The target was a nuclease from Archaea, possibly a single domain of it.

Target sequence: MENFIRDIDSLIERLSKDLNRKEVEEILELRKRLIELKKRRMVNIAHSVMELIVGKYLLKRGYRIEVEYNLNSISCDVYGEKGMGNITVEIETGYIPPYHALDPQRYLRARIASKIARYSNFCSKFVIGIPQHYLMPLEKIFLLPPRKRSKVDLERVKELCDIYYTSPPVSLEEIKNARIHSVYIINVDALTIKEIDPETYYEMYKTNLKVAEDYAD

Starting minibinder sequence: MMTALERARRYAARVMKRLADELWEALLDLDGPAGKRRFKRQLRKIERARRRFKRELARLAREE

Predicted complex (target, then binder):
């Protein structure tokens, strides 16, 4: 507990250098939430650091921010409201539970697809945040408008999700209407966010996937 | 003692990793049309290198 609070406070000091008084007060409310959850062993320092970096990024863009926010039936890593709109950011680090170690890429594909499908119905903008150099798998179907998503492709993604997510399963309608607004690349050392459109991210991801398939040893 | 194929595969992996790191740099520097052009150039550079190494490794594998 003492190490968590010390590390969070060190980060907040660095993040607050260009914040006004109201913005600092909002960051301190996020701190309070994270410390409370740490007491219940519901968060860890690595994930909480990224939530605060994303939170500051959204604060500077005029959002009111929550972390570990319960929105209806889902839990959002970072949640923001501005005017009539809202945004949710889910942070994905590539963690694989031991019971999915046999096919980790398939599990990550299913996890990402399920999040896009489930979360995008609850917000105006849905974003996935990733640490620098992590190759988050992104299904090409989510780059298309709903009317261009073929039944074959929808069923293929549903089959993928159904291997891992069955209580409740993701529906075809959720996959059809799902959207991802952007990808945030999180630089933990520099405390910065680079926002990338999903199409440009996919080009990078696809190229790296081909390289890994051809030259991985 | 490594074979010629093993040495070539390790060299290709090192070069491709360096190019992938450069692609990440181009992604993070993506700002306006110039940044987009740099990113696209890096994508093409990687694809050319990937194809070139694939041909060379196939040639060495036939000789071994």
């Amino acid at each position: 507990m003492e190490n968590f609070i010390r590390d969070i406070d060190s980060l907040i000091e660095r993040l607050s250098k260009d914040l006004n008084r109201k913005e600092v007060e909002e960051i301190l409310e996020l701190r309070k939430r994270l410390i409370e959850l740490k007491k219940r062993r519901m968060v860890n320092i690595a994930h909480s650091v990224m939530e605060l970096i994303v939170g500051k990024y959204l604060l500077k863009r005029g959002y009111r921010i929550e972390v570990e926010y319960n929105l209806n039936s889902i839990s959002c890593d970072v949640y923001g409201e501005k005017g009539m709109g809202n945004i949710t950011v889910e942070i994905e680090t590539g963690y694989i539970p031991p019971y999915h170690a046999l096919d980790p890429q398939r599990y990550l594909r299913a996890r990402i697809a399920s999040k896009i499908a489930r979360y995008s119905n609850f917000c105006s903008k849905f974003v996935i945040g990733i640490p620098q150099h992590y190759l988050m798998p992104l299904e090409k179907i989510f780059l298309l408008p709903p009317r261009k998503r073929s039944k074959v492709d929808l069923e293929r993604v549903k089959e993928l999700c159904d291997i891992y997510y069955t209580s409740p399963p993701v529906s075809l309608e959720e996959i059809k209407n799902a959207r991802i607004h952007s990808v945030y690349i999180i630089n933990v050392d520099a405390l910065t966010i680079k926002e990338i459109d999903p199409e440009t991210y996919y080009e990078m991801y696809k190229t790296n996937l081909k390289v890994a398939e051809d030259y991985a040893d | 003692m490594m074979t010629a194929l093993e040495r070539a595969r390790r060299y290709a992996a090192r070069v491709m990793k360096r190019l992938a790191d450069e692609l990440w740099e181009a992604l993070l520097d993506l700002d306006g049309p110039a940044g987009k052009r740099r990113f696209k150039r890096q994508l093409r550079k990687i694809e050319r290198a990937r194809r070139r190494f694939k041909r060379e490794l196939a040639r060495l594998a036939r000789e071994e």

Every structure and outcome described here was predicted by computation, and none was measured in an experiment.

The first round mutated binder alanine 20 to threonine, and the predicted result was a gain in binding over the starting design. Ala20, in the first helix, had only grazed target Asn208, whereas threonine packed against both Asn208 and Val211. Its larger, branched side chain probably filled space that a methyl group left open. This variant became the parent sequence, the one on which further mutations were made.

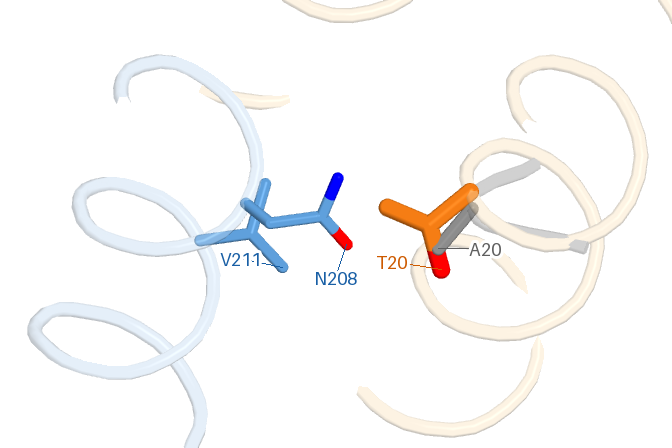
Binder alanine 20 to threonine beside target Asn208 and Val211, with the old side chain gray, the new one orange and target residues blue. The close-ups each come from a single predicted structure, whose polar contacts are dashed; some don't hold up in repeat predictions, and the text doesn't count them.

With leucine 43 to phenylalanine, in the binder's second helix, the modelled interface bound far worse. Leucine had rested against target Glu203 and Thr207, and the ring kept only Thr207. A rigid aromatic group may have fitted poorly where a smaller aliphatic one had lain along the target helix. Leu43 was retained.

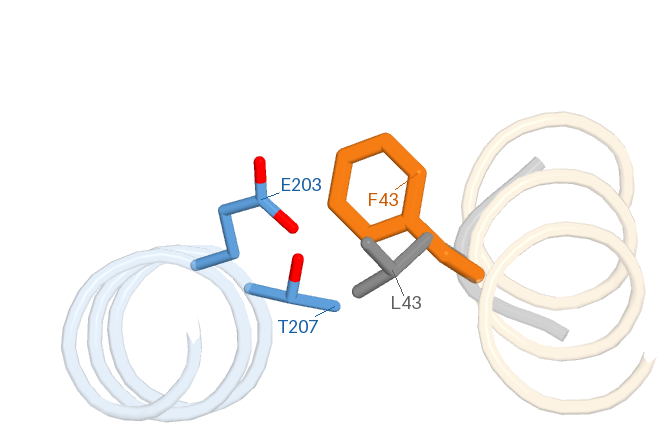
Binder leucine 43 to phenylalanine, with target Glu203 and Thr207.

When phenylalanine 39 to arginine was introduced in the same helix, the predicted complex was far weaker. The ring had covered target Thr200 and Met204, but arginine scarcely reached Thr200. A new salt bridge between binder Asp31 and target Lys194 evidently could not make up for trading a hydrophobic contact for a charged side chain, and the mutation was dropped.

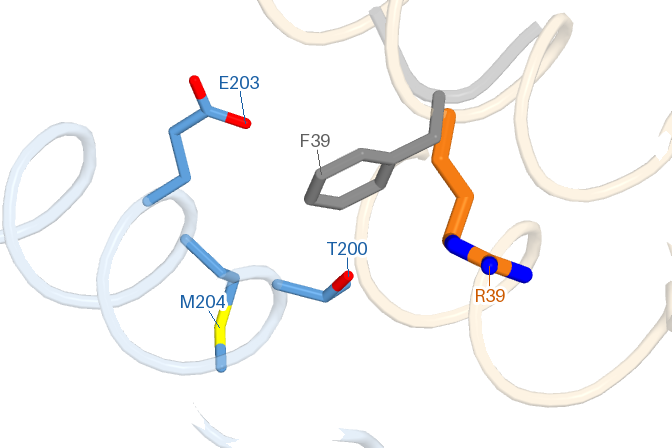
Binder phenylalanine 39 to arginine, with target Thr200, Glu203 and Met204.

The leucine 28 to histidine variant had a lower expected affinity than the parent sequence. From the binder's first helix, leucine had packed against target Gln132, Ile185 and Lys194. Histidine only brushed Gln132, Asn187 and Lys194, and the backbone hydrogen bond between binder Leu30 and target Lys194 disappeared. The polar ring was probably a poor partner for Ile185, and leucine stayed.

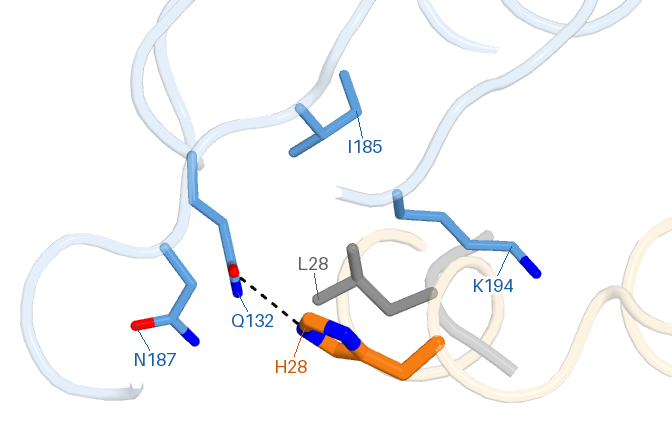
Binder leucine 28 to histidine, with target Gln132, Ile185, Asn187 and Lys194.

Checked computationally, binder phenylalanine 39 to valine looked like a downgrade. Valine lost target Met204 and hardly met Thr200, while binder Thr20 and Leu23 also gave up packing contacts. Hydrophobic character without sufficient reach was apparently not enough here, so the parent sequence stood.

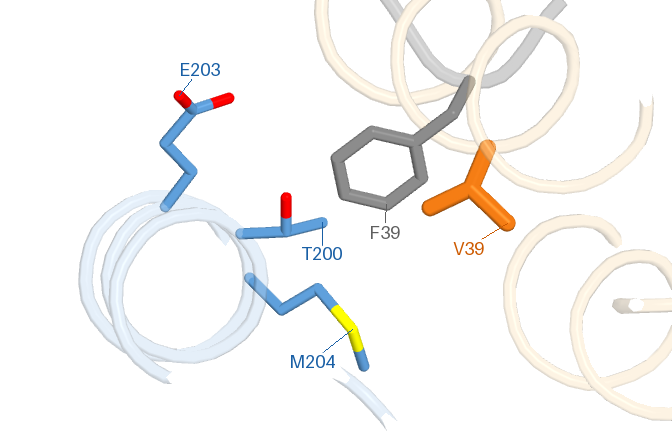
Binder phenylalanine 39 to valine, with target Thr200, Glu203 and Met204.

For isoleucine 46 to serine, in the binder's second helix, the computed result was a loss of binding. Isoleucine had leaned on target Thr207, whereas serine made only glancing contact with Thr207 and Val211. Binder Thr20 also lost its packing against target Asn208 and Val211, suggesting that Ile46 helped to seat both helices. Serine was not adopted.

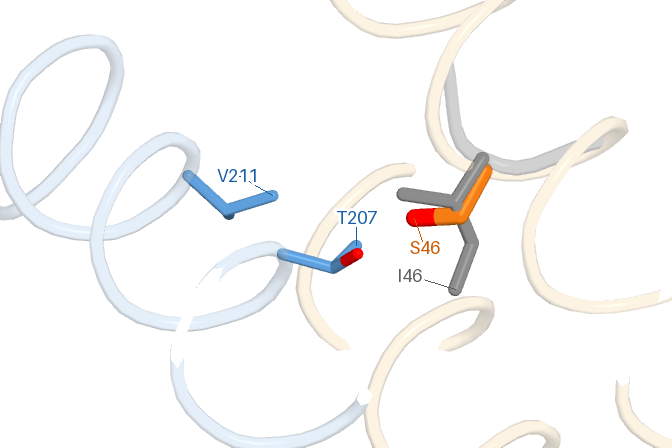
Binder isoleucine 46 to serine, with target Thr207 and Val211.

With arginine 50 to leucine, one turn farther along, the interface was predicted to bind worse. Arginine had formed a salt bridge with target Asp214 and a backbone hydrogen bond with Tyr215, despite lying near the like charge of Lys210. Leucine packed against target Lys210, Val211 and Tyr215 but made neither polar bond, and binder Phe53, Lys54 and Leu57 let go of Tyr215. These losses seemed to outweigh a new salt bridge from binder Glu47 to target Lys210. Arg50 was kept.

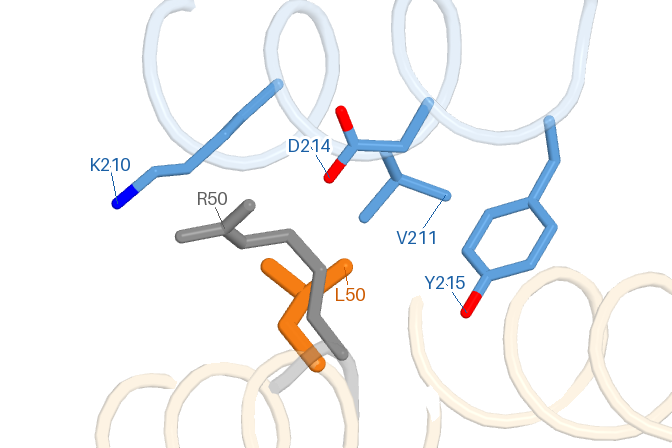
Binder arginine 50 to leucine, with target Lys210, Val211, Asp214 and Tyr215.

When leucine 30 to lysine was introduced in the loop between the binder's helices, the modelled complex was about as tight as before. The backbone hydrogen bond to target Lys194 gave way to a faint contact. Elsewhere, binder Arg9 engaged target Tyr215 and Ala216 as binder Arg50 and Phe53 released Tyr215. Gains and losses may have cancelled, and the parent sequence was unchanged.

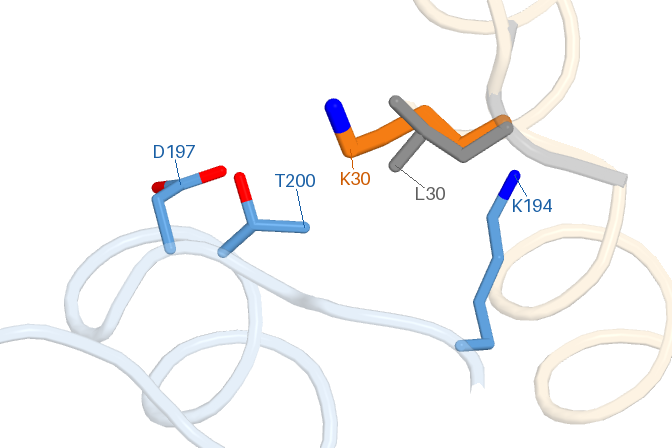
Binder leucine 30 to lysine, with target Lys194, Asp197 and Thr200.

The predicted affinity of the methionine 16 to proline variant was far lower than that of the parent sequence. Both residues packed against target Val211 and Tyr215, so their own contacts did not explain the difference. Proline lacks the amide hydrogen that a helix relies on and may have distorted the binder's first helix, consistent with shifted contacts at binder Val15, Leu19 and Thr20. It was discarded.

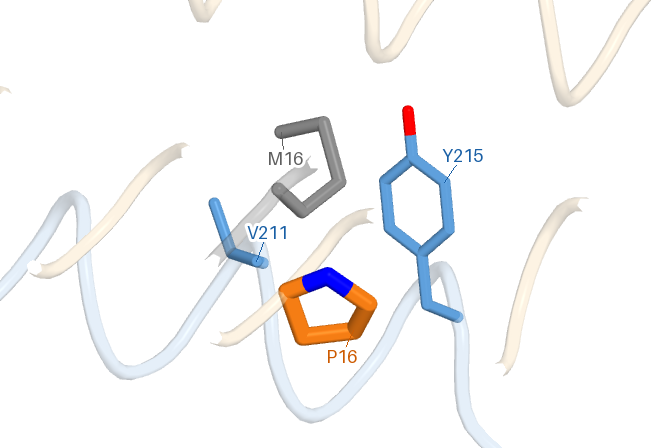
Binder methionine 16 to proline, with target Val211 and Tyr215.

In the calculations, binder arginine 50 to alanine looked like a step down. Alanine preserved the packing and backbone hydrogen bond with target Tyr215 but lost contact with Lys210 and the salt bridge to Asp214. With no other contacts changing, this round pointed more directly to the value of the long, charged side chain, which stayed in place.

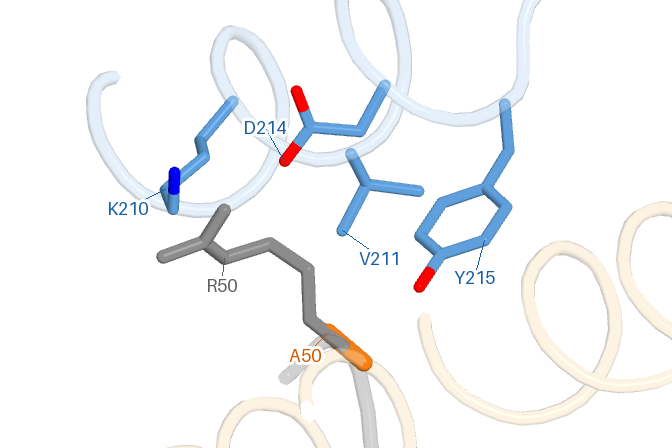
Binder arginine 50 to alanine, with target Lys210, Val211, Asp214 and Tyr215.

Binder leucine 28 to serine gave a predicted loss of binding relative to the parent sequence. Serine left target Gln132 and Ile185 and only skimmed Lys194, although binder Trp24, Leu27 and Asp31 picked up contacts. As with histidine, a polar replacement seemed unable to reproduce leucine's nonpolar packing, and it was set aside.

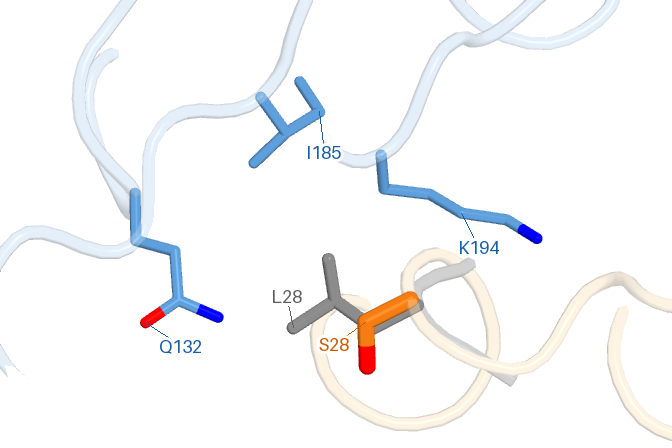
Binder leucine 28 to serine, with target Gln132, Ile185 and Lys194.

For binder arginine 50 to phenylalanine, the computed interface bound far worse. The ring lay against target Lys210, Val211 and Tyr215, without the backbone hydrogen bond to Tyr215 or the salt bridge to Asp214. Leucine and alanine had also lacked that bridge, making it a likely common cause, though the contacts did not show why phenylalanine cost more. Arginine again remained.

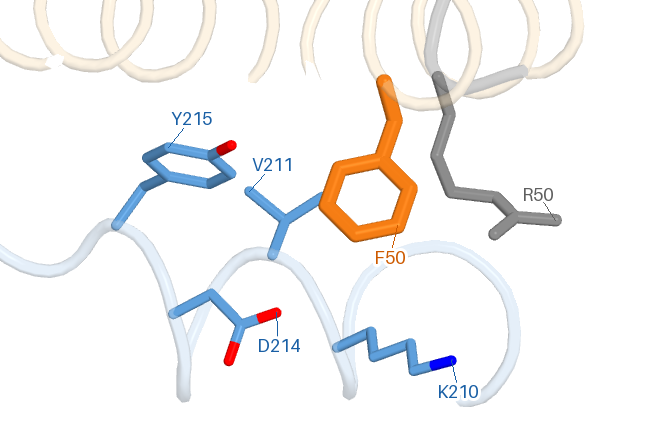
Binder arginine 50 to phenylalanine, with target Lys210, Val211, Asp214 and Tyr215.

Introducing phenylalanine 39 to methionine in the binder weakened the predicted complex. Although long and nonpolar, methionine made only marginal contact with target Thr200 and Met204. Taken with arginine and valine, it suggested that this patch suited the broad, flat face of a ring. Phe39 was retained.

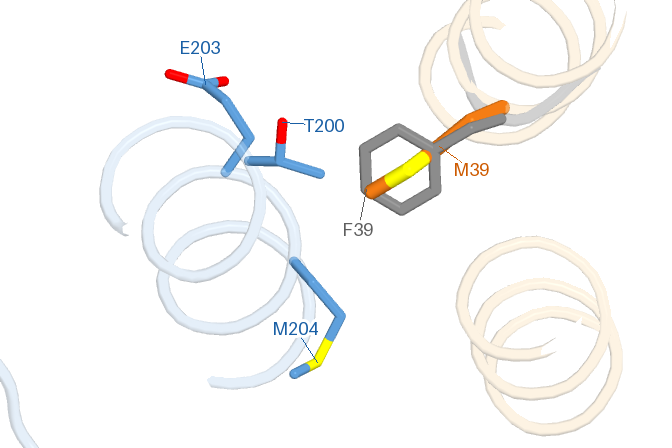
Binder phenylalanine 39 to methionine, with target Thr200, Glu203 and Met204.

With lysine 36 to arginine, in the binder's second helix, the expected affinity was about that of the parent sequence. Either side chain formed a salt bridge with target Asp197 and a hydrogen bond with Thr200. One flexible cation apparently served as well as the other, and the mutation was not carried forward.

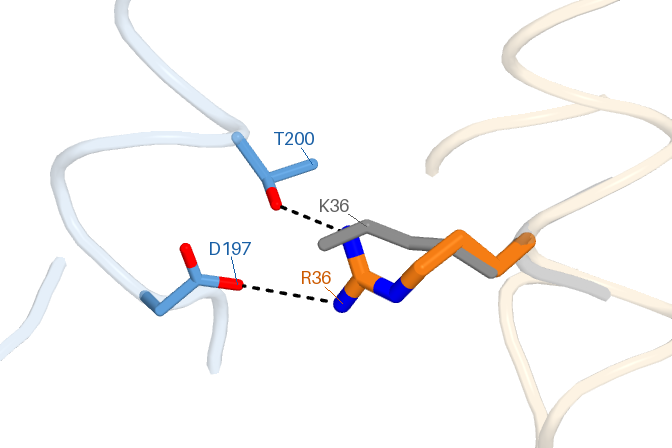
Binder lysine 36 to arginine, with target Asp197 and Thr200.

When modelled, binder methionine 16 to histidine looked like a downgrade. Histidine still packed against target Val211 and Tyr215 and added a hydrogen bond to the tyrosine. However, binder Thr20 exchanged its packing for a hydrogen bond to target Asn208, and binder Leu23 lost target Thr207. The lost packing may have mattered more than the new bonds and the contacts gained by binder Trp24 and Leu27. Methionine stayed.

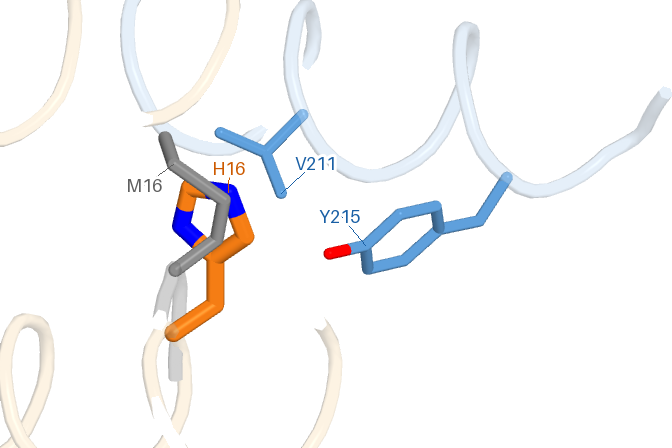
Binder methionine 16 to histidine, with target Val211 and Tyr215.

For lysine 54 to arginine, in the binder's second helix, the predicted result was a gain in binding. Lysine had made a salt bridge with target Asp214 and a backbone hydrogen bond with Tyr215, yet arginine hardly reached Asp214, so local contacts did not explain the gain. It may have come from a rearrangement in which binder Arg50 and Phe53 released target Tyr215 and binder Arg9 packed against it. Arg9 also hydrogen-bonded to the backbone of target Asp214 and formed a salt bridge with Asp217. This variant became the parent sequence.

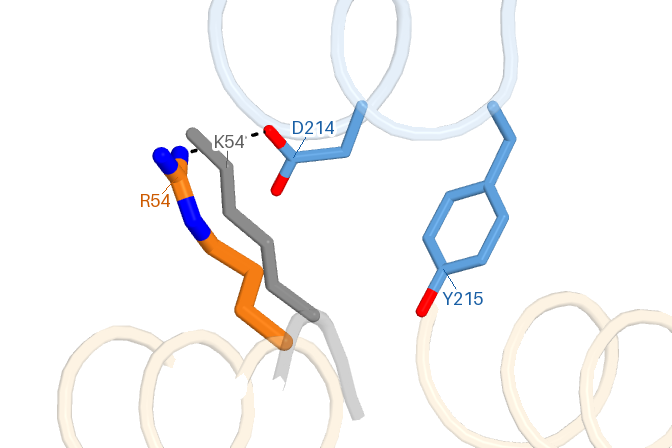
Binder lysine 54 to arginine, with target Asp214 and Tyr215.

When lysine 36 to arginine was introduced into this new parent sequence, the computed binding was essentially no different. Lysine here only grazed target Asp197 and Thr200, and arginine restored the salt bridge and hydrogen bond. Binder Arg9 lost its salt bridge to target Asp217, however, perhaps offsetting the benefit. Lys36 was kept.

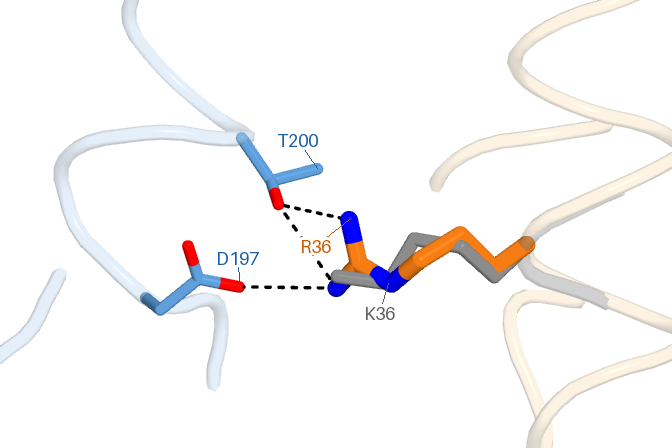
Binder lysine 36 to arginine, beside target Asp197 and Thr200.

The best design overall carried alanine 20 to threonine and lysine 54 to arginine. It was predicted to bind far better than the starting design, and its interface was modelled with confidence.

Final minibinder sequence: MMTALERARRYAARVMKRLTDELWEALLDLDGPAGKRRFKRQLRKIERARRRFRRELARLAREE

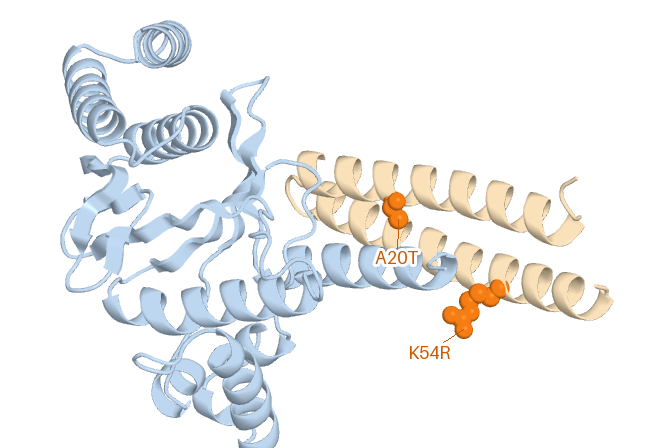
The whole final complex, with the target pale blue, the binder pale orange and the mutated side chains, Thr20 and Arg54, as orange spheres.

The predictions favored a binder that laid closely fitting, mostly nonpolar side chains along the target from Thr200 to Tyr215. On the binder's second helix, that meant an aromatic ring at 39 against target Met204 and aliphatic residues at 43 and 46 against Thr207. On the first, it meant methionine at 16 and threonine at 20 around target Val211, and leucine at 28 against Ile185. Binder Leu23, Trp24 and Leu27 extended this surface but were never mutated.

Among the binder's charged positions, the predictions favored arginine at 50, paired with target Asp214, and arginine at 54, whose benefit seemed indirect. Position 36 accepted lysine or arginine, and loop position 30 tolerated lysine. The changes to avoid were polar residues at 28 or 46, histidine at 16 and loss of Phe39 or Arg50. The largest predicted penalties came from proline at 16, arginine at 39 and phenylalanine at 43 or 50.